The target is a colicin D immunity protein domain-containing protein from Halogeometricum borinquense, possibly a single domain of it: MENSGRHGNSAGSKKSTCLPQEISENNMAEKTIIKKYINPLQRYTEGEMSASELSTGYLEEFKNESQGFSEETYQILQNMFRKSDAYCEPEIREDVRGSIGEQELLEAATQTIKKLEERLERIDS

The starting design is a 63-residue minibinder: SEEMKAAISALQEAVEELQERFNAFLQELKDSGVITAREAEEYESFGSVEFQPILKFLARLKQ

The site is largely helical. It includes the target's aromatic Phe62, Tyr74 and Phe81, basic Lys63 and Arg82, and acidic Glu71, Asp85 and Asp95, along with loop residues such as Tyr87, Cys88, Glu89, Ile92, Val96 and Arg97. The binder meets it mostly with its second helix, while the first reaches Asp95 and Arg97.

Every structure and outcome here is a computed prediction, not a laboratory measurement. All changes are in the binder, and each mutant is built on and compared with the parent, the best design so far.

## Mutant 1

Does changing leucine 55 to aspartate and lysine 56 to tyrosine give better predicted affinity than the parent has?

Result: No, far poorer, and the mutant cannot be placed reliably on the target. In the parent, Leu55 only grazes the target's Val96, while Lys56 hydrogen-bonds to the backbone of Tyr87 and lies against Cys88 and Ile92. A rigid ring may be unable to copy lysine's flexible reach, though Asp55 could also be responsible.

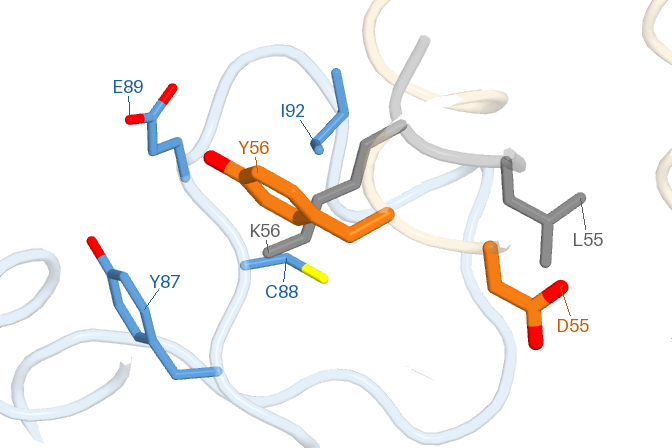
Lysine 56 to tyrosine and leucine 55 to aspartate, with old side chains gray, new ones orange, and the target's Tyr87, Cys88, Glu89 and Ile92 blue. In every panel, a dashed line is a polar contact in that particular model; the text goes by what most predictions agree on, which may be fewer bonds.

## Mutant 2

Is the mutant with glutamate 20 to serine and glutamine 52 to alanine predicted to improve on the parent?

Result: No, it is a step backward. Ser20 gives up the salt bridge to the target's Arg97, and Ala52 loses glutamine's hydrogen bond to the backbone of Asp85. The binder's Glu41 also loses its bridge to the target's Arg82. Both new side chains seem too short to engage their neighbors.

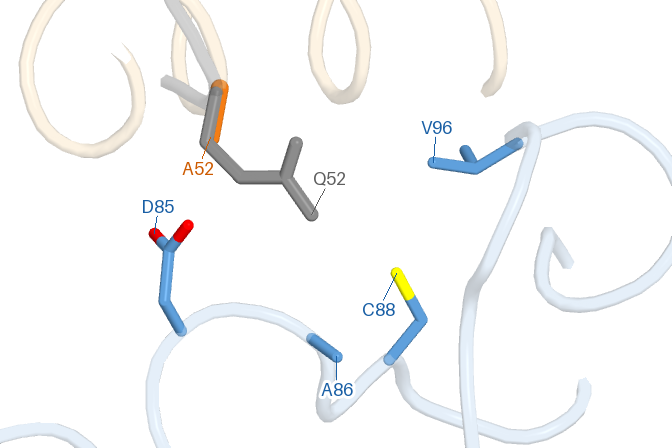
Glutamine 52 to alanine, near the target's Asp85, Ala86, Cys88 and Val96.

## Mutant 3

What would you expect for binding from valine 49 to aspartate with alanine 59 to tryptophan?

Result: A large predicted decline, with no trustworthy bound structure. The parent's Val49 rests on the target's Phe81 and Asp85, an unpromising place for a negative charge. Its Ala59 sits against the target's Ile92 and Asp95, where tryptophan may not fit. Either could explain the loss.

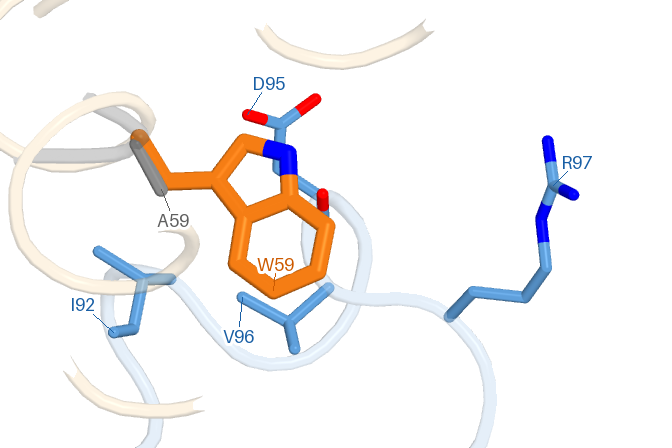
Alanine 59 to tryptophan, laid onto the parent's pose beside the target's Ile92, Asp95, Val96 and Arg97.

## Mutant 4

Do arginine 60 to serine and lysine 62 to arginine raise predicted binding?

Result: They don't; it is about flat, and the parent stays. Ser60 loses the salt bridge to the target's Glu89 and most of the contact with Ile92. Arg62 preserves the bridge to the target's Asp95, whose backbone gains a hydrogen bond from the binder's Gln12. Either Arg60 is dispensable or its loss is offset.

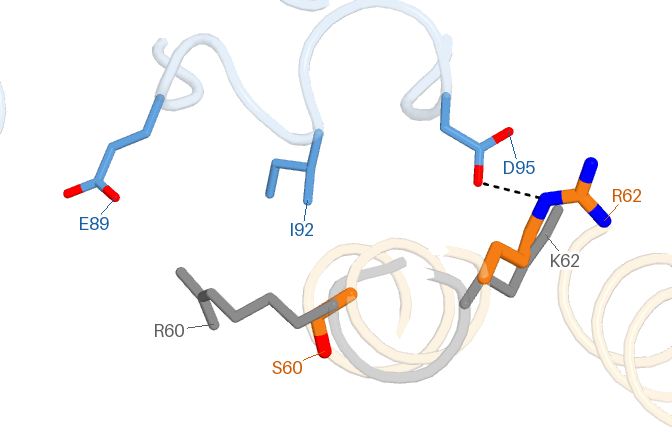
Arginine 60 to serine and lysine 62 to arginine, with the target's Glu89, Ile92 and Asp95.

## Mutant 5

Is glutamate 41 to tyrosine with alanine 59 to tyrosine an upgrade or a downgrade?

Result: A large predicted downgrade, leaving the binding mode uncertain. The parent's Glu41 hydrogen-bonds to the target's Gln75, lies against Gln78 and pairs with Arg82, and tyrosine cannot supply that charge. Position 59 again receives a large ring, so crowding against the target's Ile92 is also plausible.

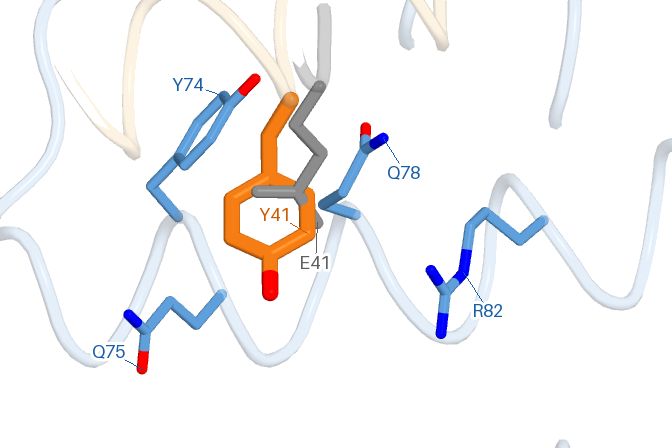
Glutamate 41 to tyrosine, among the target's Tyr74, Gln75, Gln78 and Arg82.

## Mutant 6

Does predicted binding survive glutamate 20 to arginine, glutamate 41 to lysine and phenylalanine 46 to tyrosine intact?

Result: No, it weakens. Arg20 puts a positive charge near the target's Arg97. Lys41 keeps the contacts with the target's Gln75 and Gln78 but cannot pair with Arg82. Tyr46 leaves the target's Phe62 and Phe81, perhaps because its hydroxyl suits that nonpolar patch poorly. A new hydrogen bond from the binder's Glu42 to the target's Tyr74 does not make up the difference.

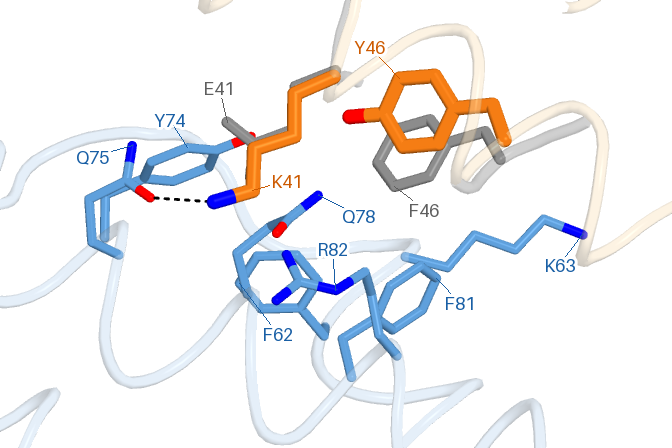
Glutamate 41 to lysine and phenylalanine 46 to tyrosine, with the target's Phe62, Gln75, Gln78, Phe81 and Arg82.

## Mutant 7

Do glutamate 16 to aspartate, lysine 56 to asparagine and arginine 60 to glutamate give better predicted affinity?

Result: No, much poorer, and no dependable complex emerges. Asp16 and Asn56 may fall short of their former partners on the target, Arg97 and the Tyr87 backbone. Glu60 would face the target's Glu89 with a like charge. Their separate effects are unknown.

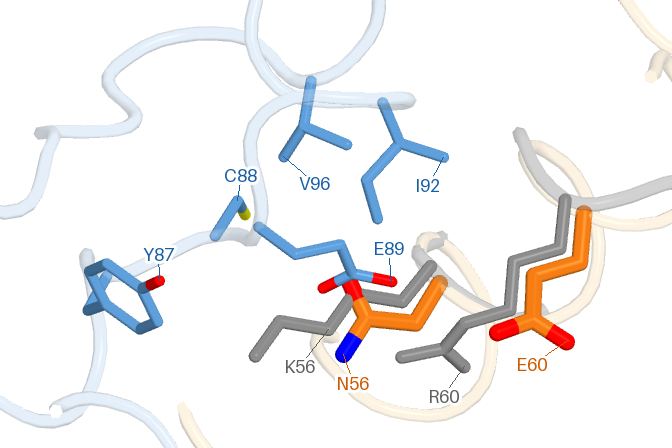
Lysine 56 to asparagine and arginine 60 to glutamate, laid onto the parent's pose by the target's Tyr87, Cys88, Glu89 and Ile92.

## Mutant 8

Are glutamate 16 to alanine, arginine 60 to histidine and lysine 62 to valine predicted to improve on the parent?

Result: No, they are a step backward. Salt bridges to the target's Arg97, Glu89 and Asp95 vanish, although His60 still rests on Ile92. The binder's Gln12 and Glu41 also lose hydrogen bonds. Since mutant 4 tolerates losing the Glu89 bridge, positions 16 and 62 are the likelier causes.

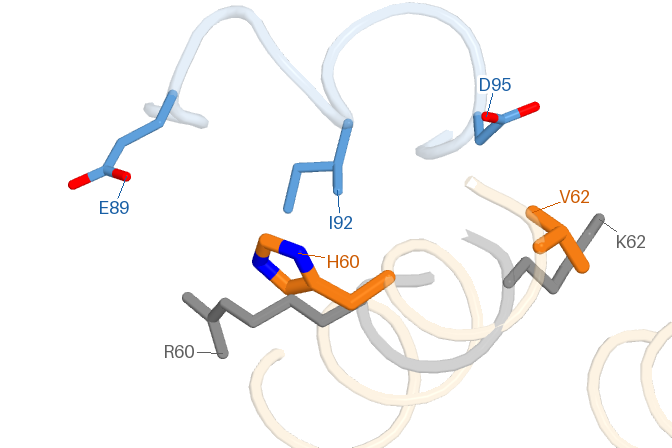
Arginine 60 to histidine and lysine 62 to valine, beside the target's Glu89, Ile92 and Asp95.

## Mutant 9

What outcome would you anticipate from glutamate 42 to glutamine with lysine 62 to glutamate?

Result: A predicted decline. Gln42 lies against the target's Tyr74 just as glutamate does. Glu62, however, turns the salt bridge with the target's Asp95 into a meeting of like charges, and the binder's Gln12 loses its hydrogen bond there. Repulsion is a reasonable explanation, though Gln42 may contribute.

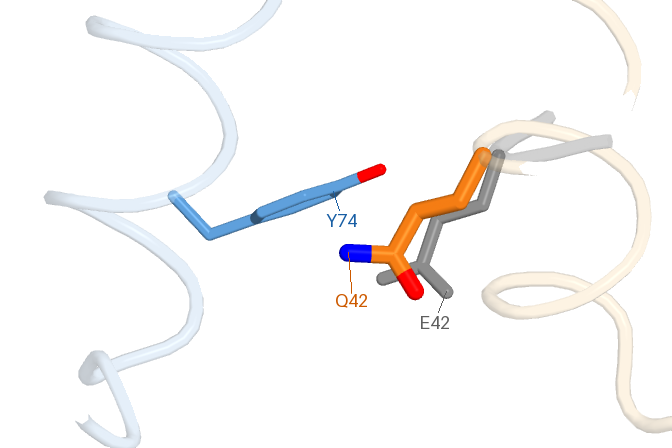
Glutamate 42 to glutamine, against the target's Tyr74.

## Mutant 10

Do glutamate 20 to arginine and phenylalanine 46 to isoleucine raise predicted binding?

Result: They don't; they lower it. Arg20 again approaches the target's Arg97, and Ile46 makes no lasting contact with Phe62 or Phe81. The binder's Val49 slips off the target's Asp85, and its Glu50 loses a salt bridge to the target's Lys63. Isoleucine is hydrophobic, but perhaps too short and branched for this patch.

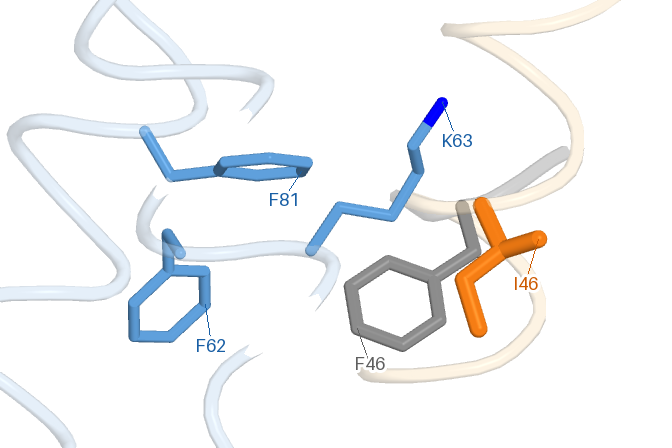
Phenylalanine 46 to isoleucine, facing the target's Phe62, Lys63 and Phe81.

## Mutant 11

Is glutamate 20 to arginine with phenylalanine 46 to methionine an upgrade or a downgrade?

Result: Neither; the prediction is a sideways move, and the parent stays. Met46 reaches the target's Lys63 and Phe81, Arg20 makes no stable contact, and the Glu50 bridge is again absent. Only position 46 differs from mutant 10, so methionine outperforms isoleucine here, probably through its longer, flexible reach. The bridges from the binder's Glu20 and Glu50 appear not to be essential.

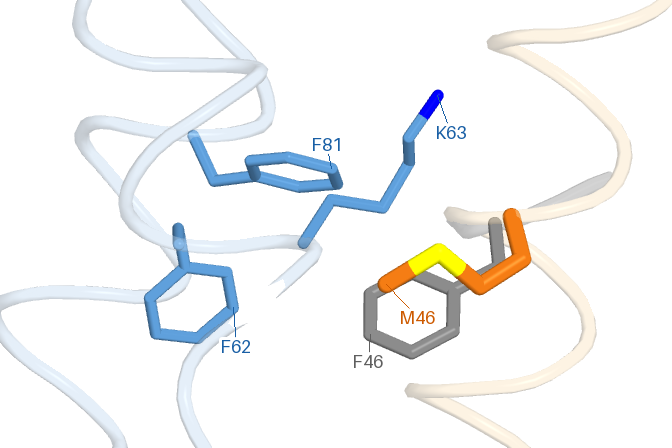
Phenylalanine 46 to methionine, facing the target's Phe62, Lys63 and Phe81.

## Mutant 12

Does predicted binding survive tyrosine 43 to arginine and glutamine 52 to methionine intact?

Result: Yes, and it improves, so this becomes the parent. Met52 trades the hydrogen bond to the backbone of the target's Asp85 for nonpolar contact with Val96, which the alanine of mutant 2 does not reach. Position 43 has no consistent target contact before or after. Met52 is the more visible explanation, but it is not tested alone.

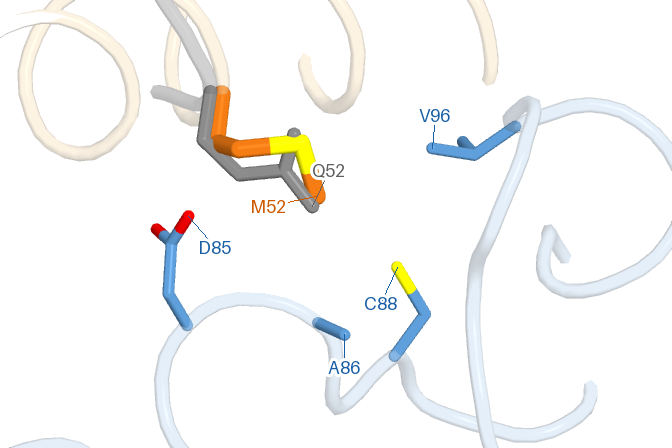
Glutamine 52 to methionine, near the target's Asp85, Ala86, Cys88 and Val96.

## Mutant 13

Do glutamate 41 to glutamine, serine 45 to aspartate and valine 49 to aspartate give better predicted affinity?

Result: No, poorer. Gln41 loses the target's Gln75 and Arg82, while Asp45 picks up the Arg82 bridge and keeps serine's contacts with Gln78 and Phe81. Asp49 takes over the target's Lys63 from the binder's Glu50, but sits close to the negative Asp85. The new bridges thus only replace old ones, at the likely price of repulsion.

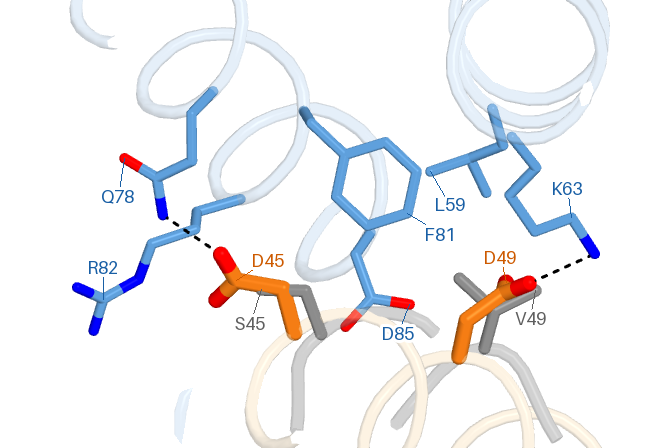
Valine 49 to aspartate and serine 45 to aspartate, with the target's Lys63, Gln78, Phe81, Arg82 and Asp85.

## Mutant 14

Is the mutant with glutamate 16 to isoleucine and arginine 38 to serine predicted to be an improvement?

Result: No, a step backward. Ile16 touches the target's Arg97 but cannot pair with its charge. Ser38 loses arginine's salt bridge to the target's Glu71 and its contact with Tyr74, and the binder's Glu41 parts from Arg82. New hydrogen bonds from the binder's Glu42 and Lys56 apparently cannot offset the lost charge pairs.

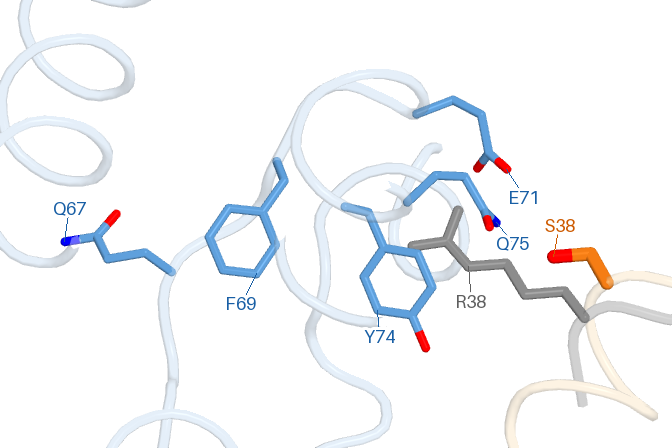
Arginine 38 to serine, near the target's Glu71, Tyr74 and Gln75.

## Mutant 15

What would you expect from glutamate 41 to leucine, phenylalanine 46 to leucine and serine 48 to tyrosine?

Result: A large predicted decline. Leu41 only skims the target's Tyr74, Gln75 and Gln78, and Leu46 loses Phe62, Lys63 and Phe81. Tyr48 hydrogen-bonds to the target's Arg82 in place of Asp85. Despite small gains elsewhere, the binder's Val49 and Glu50 also lose contacts, suggesting that the middle of the interface loosens.

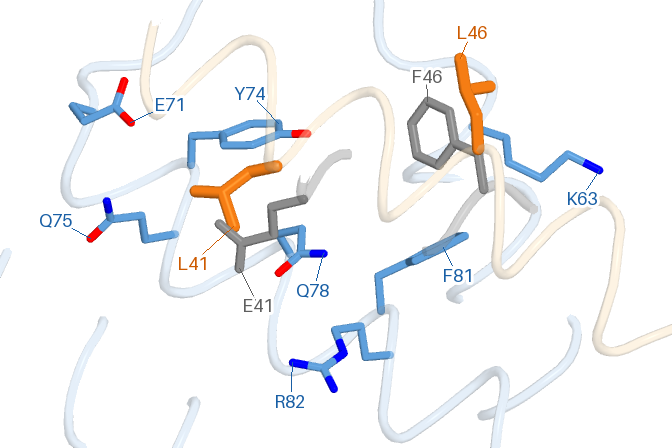
Glutamate 41 to leucine and phenylalanine 46 to leucine, with the target's Lys63, Gln75, Gln78, Phe81 and Arg82.

## Mutant 16

Do alanine 40 to histidine and lysine 56 to arginine raise predicted binding?

Result: They do, and both pass into the new parent. Arg56 keeps lysine's contacts with the target's Tyr87, Cys88 and Ile92 and adds a hydrogen bond to the backbone of Asp85. The binder's Met52 also settles against the target's Ala86. Arginine's broad tip can serve several backbone carbonyls at once, a plausible source of the gain. Position 40 stays out of regular contact, though an indirect effect is possible.

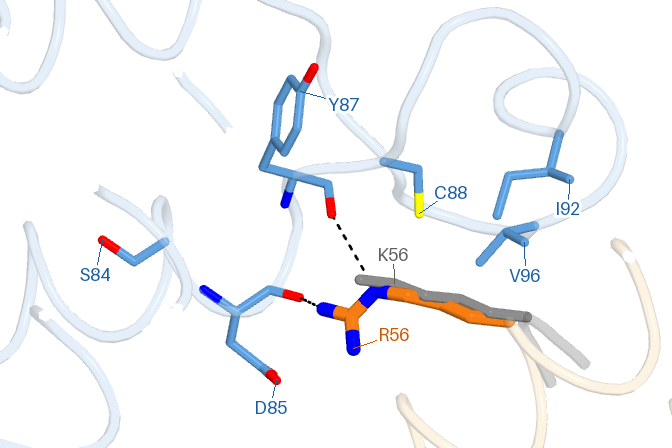
Lysine 56 to arginine, beside the target's Asp85, Tyr87, Cys88 and Ile92.

## Mutant 17

Is glutamate 42 to glutamine with glutamate 50 to aspartate an upgrade or a downgrade?

Result: A large predicted downgrade. In this parent Glu42 hydrogen-bonds to the target's Gln67, whereas Gln42 rests on Tyr74. Asp50 retains the bridge to the target's Lys63. The binder's Arg56 gains a bridge to the target's Asp85 but lets go of the Tyr87 backbone. These modest shifts do not readily explain so large a loss.

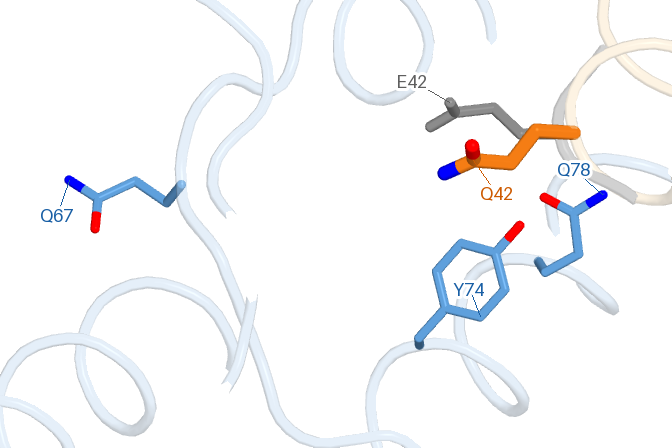
Glutamate 42 to glutamine, with the target's Gln67, Tyr74 and Gln78.

## Mutant 18

Does predicted binding survive glutamate 41 to methionine, glutamate 42 to tyrosine and methionine 52 to histidine intact?

Result: No, it weakens sharply. Met41 exchanges the target's Gln75, Gln78 and Arg82 for Tyr74, and Tyr42 only brushes its neighbors. His52 hydrogen-bonds to the target's Asp85 but abandons Ala86 and Val96. The binder's Arg38 and Phe46 also leave their aromatic partners, so the damage appears to spread along the helix.

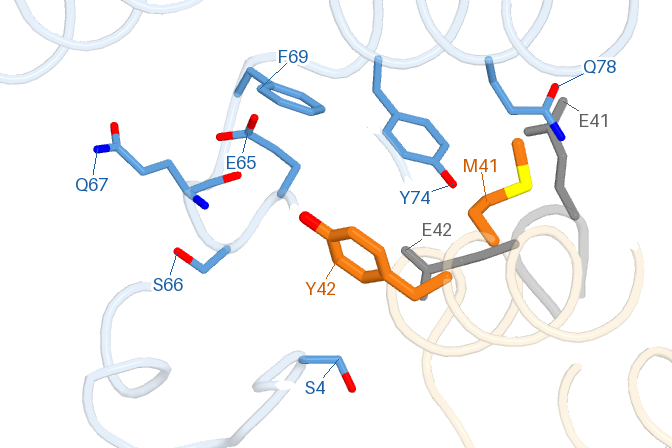
Glutamate 41 to methionine and glutamate 42 to tyrosine, near the target's Gln67, Phe69, Tyr74 and Gln78.

## Mutant 19

Do arginine 21 to lysine, proline 53 to asparagine and leucine 55 to lysine give better predicted affinity?

Result: Yes, better, and all three are kept. Positions 21 and 53 have no persistent target contact, and Lys55 grazes the target's Val96 as leucine does. The binder's Glu13 replaces Glu20 in pairing with the target's Arg97. The contacts do not explain the gain. Removing a proline may steady the second helix, but that is an inference.

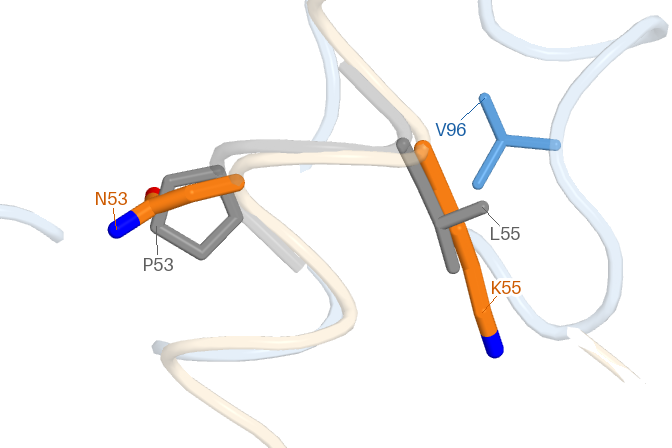
Leucine 55 to lysine and proline 53 to asparagine, with the target's Val96.

## The final design

Mutant 19 is the best overall: SEEMKAAISALQEAVEELQEKFNAFLQELKDSGVITAREHEERESFGSVEFMNIKRFLARLKQ

It carries the changes of mutants 12, 16 and 19: Lys21, His40, Arg43, Met52, Asn53, Lys55 and Arg56. It is predicted to bind far better than the starting design, with a confidently modelled interface.

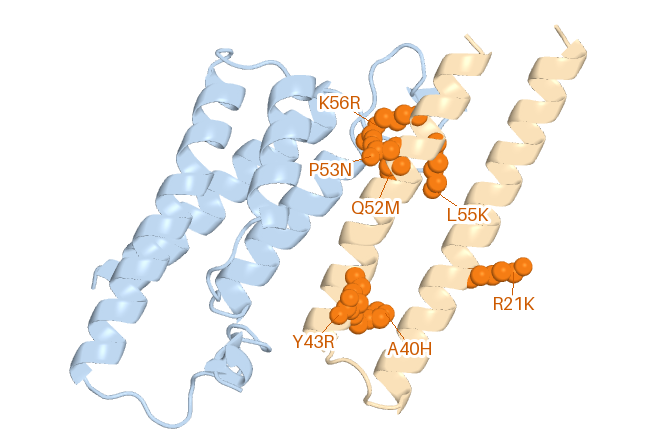
The final complex, with the target pale blue, the binder pale orange and side chains that differ from the start as orange spheres.

## What this target wants

The predictions favor a nonpolar center on the binder's second helix. Position 46 needs enough reach for the target's Phe81, supplied by phenylalanine or methionine; mutants with isoleucine, leucine or tyrosine lose that contact. Valine suits position 49, and methionine at 52 spans the target's Asp85, Ala86 and Val96. The binder's small Ser45 and Ser48 add hydrogen bonds alongside.

Around this center, the predictions favor matched charges and long hydrogen-bond donors: Arg38 for the target's Glu71, Glu41 for Gln75 and Arg82, Arg56 for the Asp85 and Tyr87 backbone, lysine or arginine at 62 for Asp95, and glutamates on the first helix for Arg97. The binder's positions 20 and 60 look more forgiving, and its second helix may do better without Pro53.

The predictions disfavor large rings at binder position 59, acids at 49 or 62, and replacing Glu16, Glu41 or Glu42. Because these changes always come with others, the advice rests on recurring patterns more than on isolated effects.